A methionine on the face of a helix is the landmark of this site on the co-chaperone DjlA N-terminal domain-containing protein from Alteromonadaceae. Two glutamates precede it on the same helix, and beyond it come a glycine-rich loop and a helical stretch bearing a histidine and two lysines.

Target sequence: MQLSEQQSFNQALIKLSVLLYQVDGMVTLSEQDYLNAMVESLDWQSPICREAFLNDTIYQTRKAIDTGDAMTFLRSLKHDLSFDAEKTLEVAMAITGVDGERSEEETELLSLLTHKLLAKALVSGKDTLQ

The binder is an 80-residue minibinder, two helices joined by an acidic loop.

Starting sequence: SRRFRELRRLIRRLFENLLELFEAHLEDAFTDEEDAGMSEEELDEARRRLYLQVKRKAEKIQEEFLRRVDRAEEEERRRQ

Predicted structure:
Amino acid sequence: MQLSEQQSFNQALIKLSVLLYQVDGMVTLSEQDYLNAMVESLDWQSPICREAFLNDTIYQTRKAIDTGDAMTFLRSLKHDLSFDAEKTLEVAMAITGVDGERSEEETELLSLLTHKLLAKALVSGKDTLQ
Amino acid sequence: SRRFRELRRLIRRLFENLLELFEAHLEDAFTDEEDAGMSEEELDEARRRLYLQVKRKAEKIQEEFLRRVDRAEEEERRRQ
């Protein structure tokens, strides 16, 4: 079954969030609370239940981090995240901005996201993709 | 209170650091093969616009976080 662009974005946004959450290696209450609230706010219309998707995402992101593939995992999300680049940036900044400690890997992921993956969508000012 | 003042300061510092990181790597933007047709003037303008959009969004998010801190501080005062 094929998801709508909005549902594909929602899934990609969760994948990004979990990736950033896990790369830090230390879970803060603020990050956990933000992720939970964000996941609950998303309109979920996939045939796969939200809990199953989240568990699979946790597994896939942990695997990517452990094998040195976190950057590749993030690149794979580019198309779907570009649906709403401003929201993507908002979520990424929120997750990474609260605990005062940012790993080198997290910094590299944020740079890739902003300068390579979202740059064109952000300068368009319309968050529109064809 | 002191706890909430320190949290506000942390929030401001973290967003300032994020913008410094973004600015430091701005020359990496628009360097893919699909961007190879941009003139120097087009590239400079695109990077300027990217920076301004990121800065505007970061400022909005920072304001929202600071408002959340304000609400949390007021809620704590009501509990005494």

All structures and binding effects here are inferred by computation, not observed. Mutations are always in the binder, and each mutant is compared with its parent, the best design so far.

## Mutant 1: D35R

D35, in the binder's loop, forms a salt bridge with target K120. With arginine there, the design is less likely to bind, by the model. No reliable pose emerges, plausibly because an attraction to the lysine has become a repulsion.

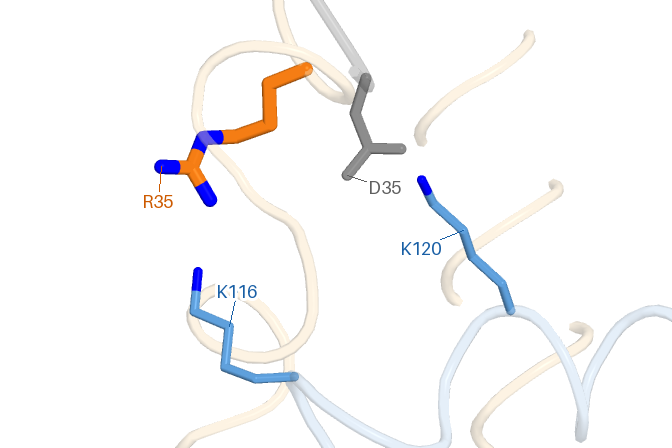
D35R overlaid on the parent's pose, with the old side chain gray, the new one orange, and target K116 and K120 blue. Here and below, any dashes link polar atoms that lie close in one sampled model; only those that persist from model to model count as bonds in the text.

## Mutant 2: L18A

L18, on the binder's first helix, only grazes target M93 and L110. The modelled interaction gets weaker with alanine, and the binder cannot be placed with certainty. The leucine may fill more useful space than its light contacts suggest.

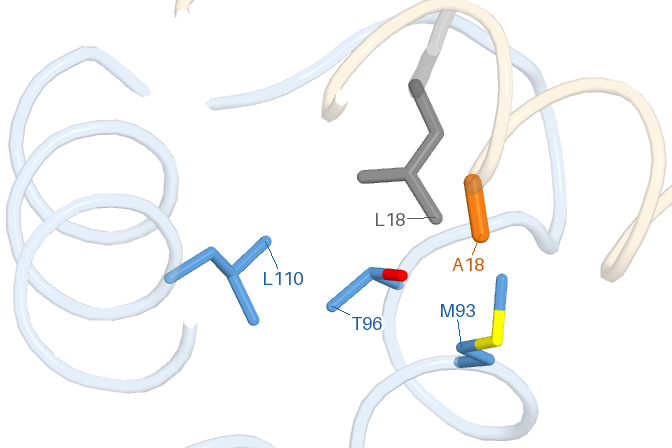
L18A beside target M93, T96 and L110.

## Mutant 3: L18G

The same leucine, at the edge of target M93 and L110, now becomes glycine. The modelled interface deteriorates, again leaving no dependable pose. Glycine has nothing to reach the target with, and its flexibility may also loosen the helix.

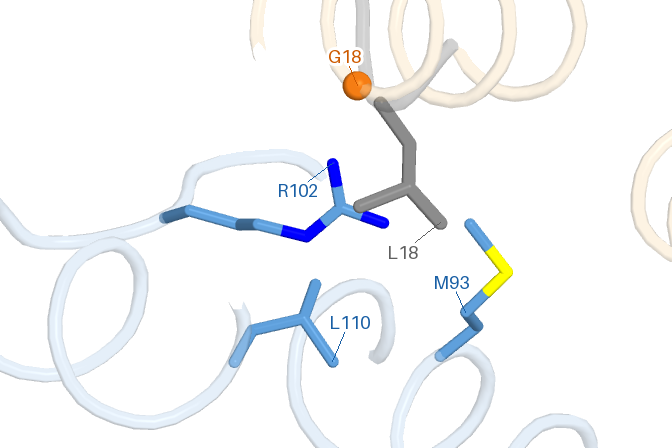
L18G with target M93, R102 and L110.

## Mutant 4: H25K and I61V

H25, on the first helix, brushes target S111 and H115, while I61, on the second, rests against target E90 and M93. The modelled interaction gets much stronger, and this mutant becomes the parent.

K25 lies against target H115, and V61 adds target A94 to the isoleucine's partners. Elsewhere, binder L14 reaches target R102, and binder K60 forms a salt bridge with target E90. The smaller valine may let the helix settle closer, but neither mutation is tested alone, so the credit cannot be divided.

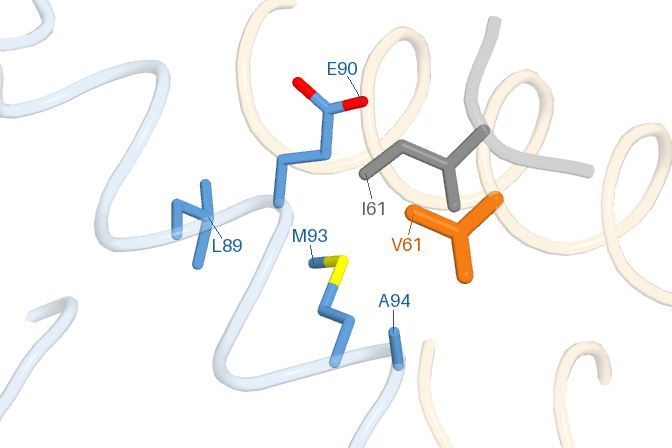
I61V among target L89, E90, M93 and A94.

## Mutant 5: L14E

L14, on the first helix, lies along target loop residues G97, G100, E101 and R102, with a backbone hydrogen bond to the last. Glutamate leaves the modelled interaction about as strong, and the parent stays. E14 keeps only the contact with target G100; the contacts do not explain why that costs so little.

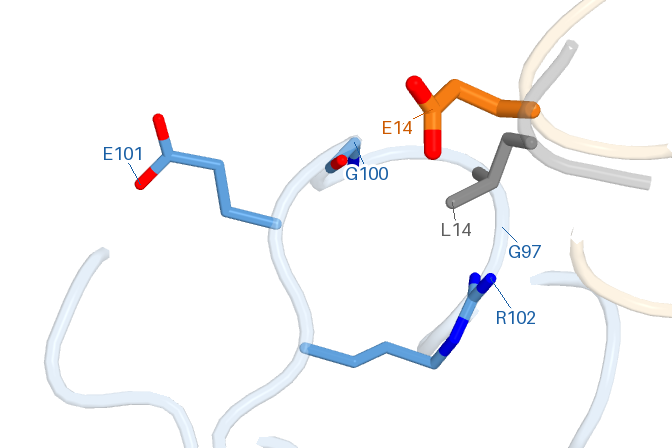
L14E at target G97, G100, E101 and R102.

## Mutant 6: L10R

One helical turn earlier, L10 makes glancing contact with target G100. The arginine mutant is more likely to bind, by the model, and is carried forward. R10 also just skims that glycine, and binder R56 loses a salt bridge to target E86, so the contacts offer no clear reason. A charged side chain may simply suit a fairly exposed position.

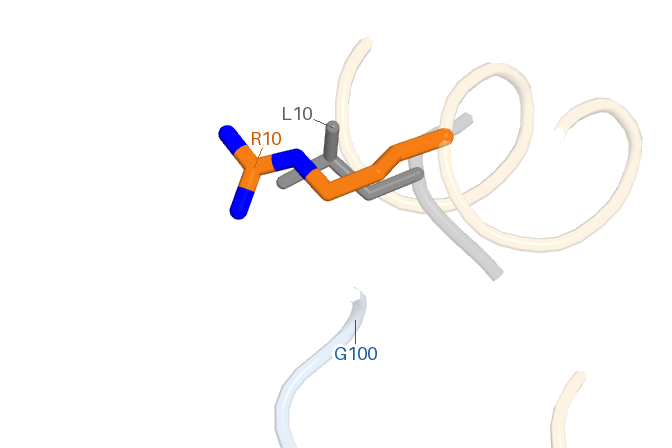
L10R near target G100.

## Mutant 7: L26F and V54L

L26, on the first helix, scarcely meets target H115, and V54, on the second, sits against target L89. The modelled interface is essentially unchanged, so neither mutation is kept. L54 adds target T114 and binder K25 gains target S111, but binder F22 leaves target L110 and T114, and binder L18 leaves target R102. The extra bulk seems merely to redistribute the packing.

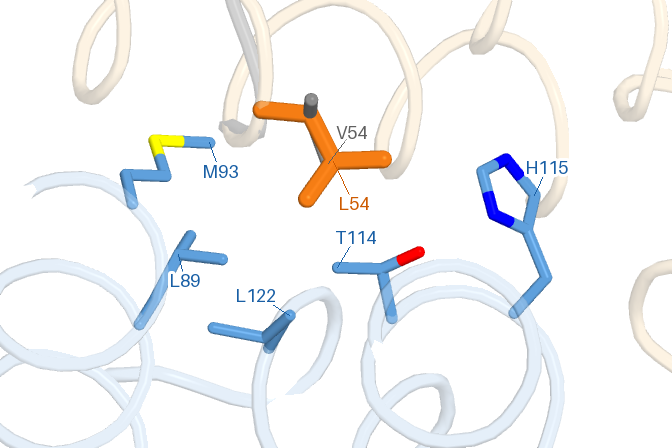
V54L with target L89, M93, T114, H115 and L122.

## Mutant 8: K57L

K57, on the second helix, touches target E86, L89 and M93 and forms a salt bridge with the glutamate. With leucine the modelled interface improves, giving a new parent.

L57 nestles against target E86, L89 and E90. Binder R56 regains its bridge to target E86, and binder Q53 hydrogen-bonds to that glutamate and to the backbone of target L122. Leucine probably suits the nonpolar surface here, while its neighbours take over the polar work.

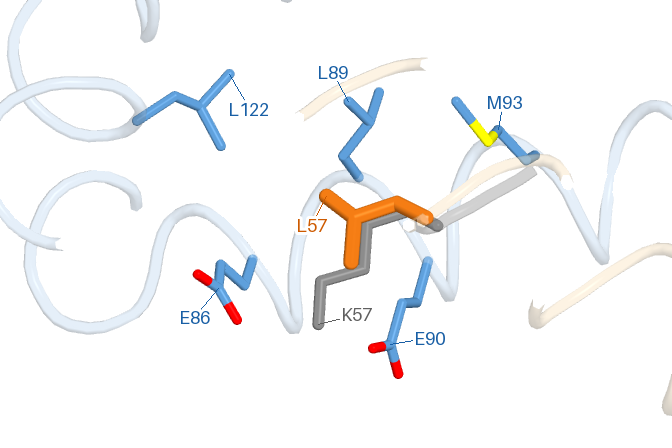
K57L among target E86, L89, E90, M93 and L122.

## Mutant 9: L18F and F65L

In this parent, L18 contacts target M93 and R102, and F65, on the second helix, covers target A94, G97 and V98. The modelled interaction gets stronger, and both mutations are retained.

F18 spans target M93 and L110, while L65 keeps the same partners as before. Binder L7 and R10 gain contacts with target D99, and binder F15 with target M93, although binder L21 and F22 lose target T107 and L110, respectively. The first helix appears to reseat itself, which either mutation could cause.

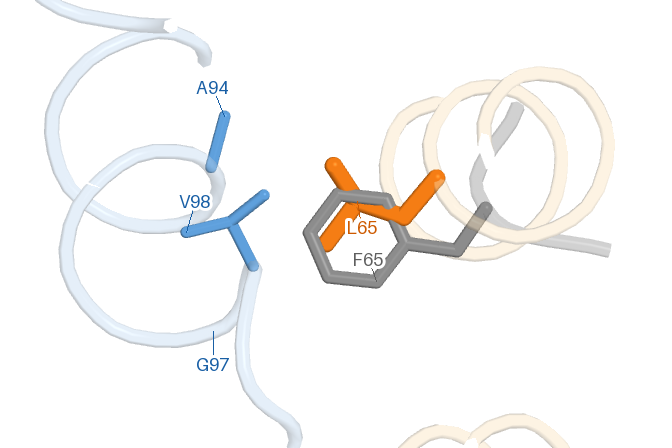
F65L against target A94, G97 and V98.

## Mutant 10: F22N

F22, on the first helix, leans on target T114 and H115, with a backbone hydrogen bond to the histidine. By the model, the mutant is about as likely to bind, and the parent stands. N22 keeps that bond and adds another to target H115, while binder K25 loses its own and binder V54 reaches target T114. Polar contact may roughly repay the lost ring packing.

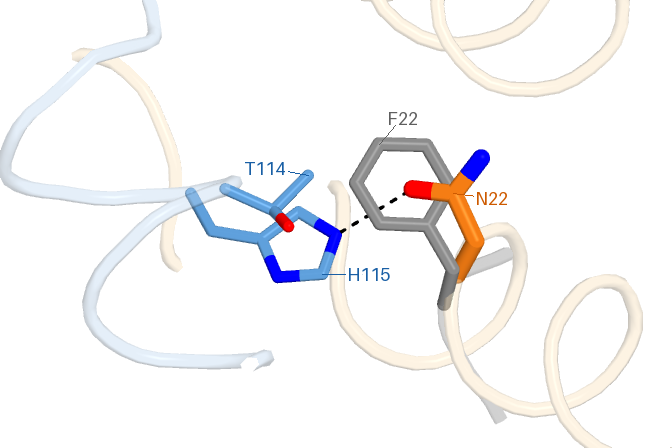
F22N beside target T114 and H115.

## Mutant 11: R56K

R56, on the second helix, pairs with the charge of target E86. Lysine makes little difference to the modelled interface and is not adopted. K56 only brushes target T128 and Q130, and binder Q53 trades its hydrogen bond to target L122 for packing. This salt bridge seems dispensable, as solvent-exposed ones often are.

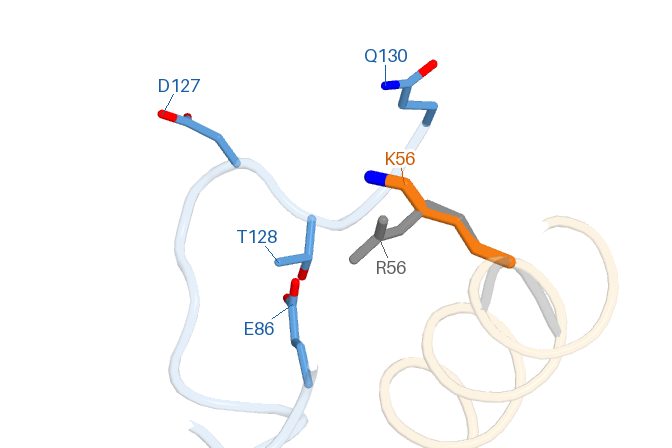
R56K with target E86, D127, T128 and Q130.

## Mutant 12: L52N and L65R

On the second helix, L52 has no lasting target contact, whereas L65 lies over target A94, G97 and V98. The modelled interface deteriorates, and the pair is dropped.

N52 likewise finds no partner. R65 hydrogen-bonds to the backbone of target M93, A94, T96 and G97, but brings its charge close to target R102. Binder L7 and R10 also lose packing on the target loop. Repulsion and lost nonpolar contact are likely causes, though a cost from L52N cannot be excluded.

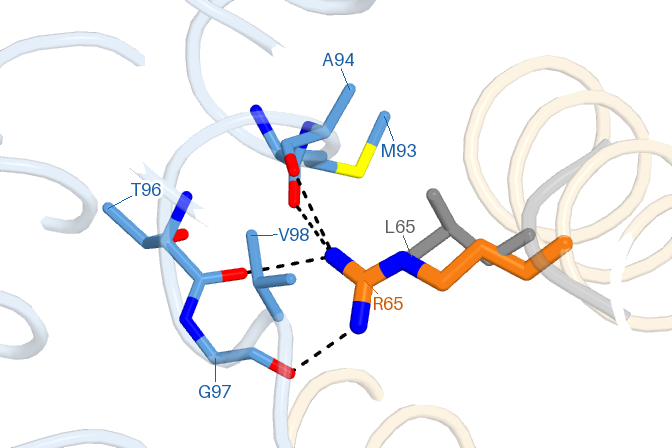
L65R among target M93, A94, T96, G97 and V98.

## Mutant 13: F18N and L52Y

F18 presses on target M93 and L110, and L52 stays clear of the target. The modelled interaction holds about level, so the parent remains. Y52 makes no steady contact, while N18 touches and hydrogen-bonds to target R102. Binder K25 loses its bond to target H115, and binder V54 leaves target L89. Unlike alanine or glycine in the starting design, asparagine may compensate by reaching a polar partner.

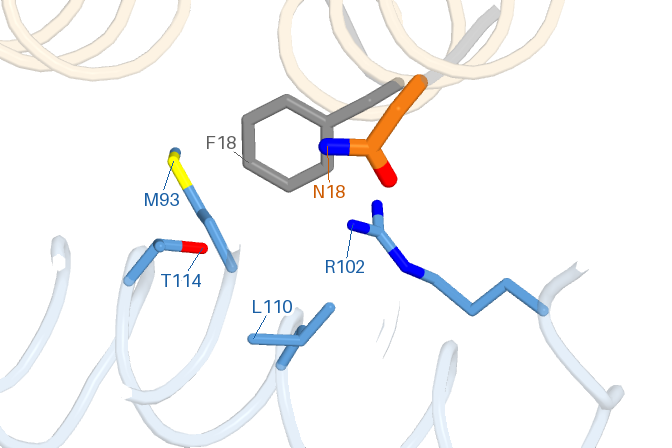
F18N with target M93, R102, L110 and T114.

## Mutant 14: F22I and L50P

F22 contacts target T114 and H115, and L50, on the second helix, fits against target A119, L122 and V123. This mutant is far less likely to bind, by the model, and is set aside. It has no trustworthy pose. Proline lacks the backbone amide hydrogen a helix relies on and is the likelier culprit, but the branched isoleucine may contribute.

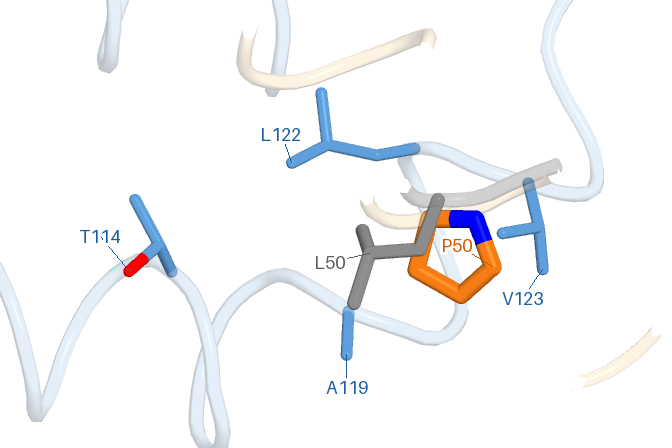
L50P overlaid on the parent's pose, with target T114, A119, L122 and V123.

## Mutant 15: E64W

E64, on the second helix, just reaches target Y34. With tryptophan the modelled interface neither improves nor deteriorates appreciably, and the parent is kept. W64 rests on the tyrosine, but binder V54 and L65 lose target L89 and A94, respectively, perhaps cancelling the gain.

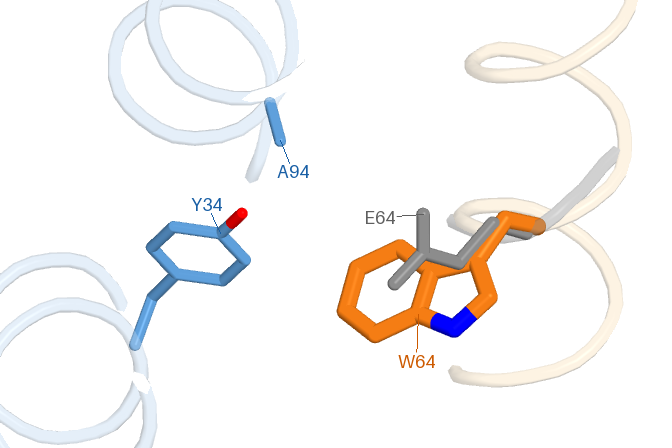
E64W near target Y34 and A94.

## Mutant 16: L7R

L7, early in the first helix, touches target D99. The modelled interaction is much the same with arginine, which is not carried forward. R7 hydrogen-bonds to target S30 instead of pairing with the aspartate, apparently exchanging one peripheral contact for another.

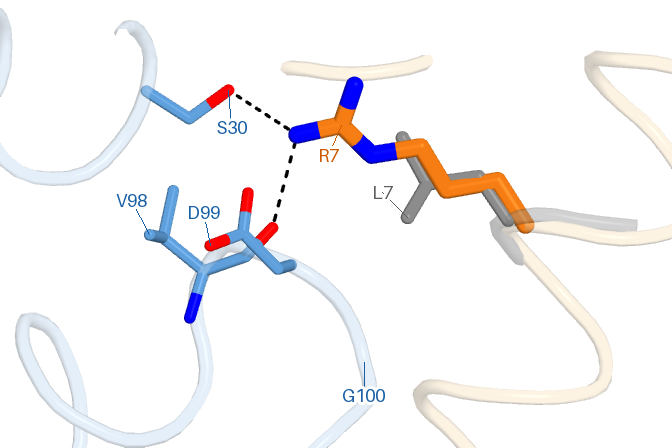
L7R with target S30, V98, D99 and G100.

## What the target wants

The best design combines L10R, L18F, H25K, K57L, I61V and F65L, and by the model it is far more likely to bind than the start.

Final sequence: SRRFRELRRRIRRLFENFLELFEAKLEDAFTDEEDAGMSEEELDEARRRLYLQVKRLAEKVQEELLRRVDRAEEEERRRQ

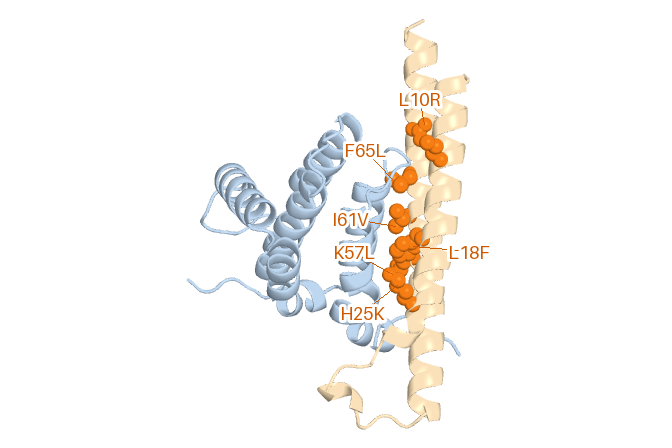
The final complex, with the target pale blue, the binder pale orange, and side chains that differ from the start as orange spheres.

The predictions favor a nonpolar centre, with binder F15, F18, A58 and V61 around target M93, flanked by L57 on target L89 and L65 on target A94, G97 and V98. Leucine is preferred to lysine at binder position 57, and arginine to leucine at 10; F18, K25, V61 and L65 are supported only as members of pairs. At the other end, binder F22 and K25 meet target H115, binder F30 and L50 cover target A119 and V123, and the binder's acidic D32, E34 and D35 face target K116 and K120.

Binder positions 7, 14, 18 and 22 tolerate certain polar residues, and extra bulk at 26, 54 or 64 brings no predicted gain. The predictions argue against reversing the charge at 35 or shrinking 18 to alanine or glycine and, with the caution due to paired mutations, against arginine at 65 or proline at 50.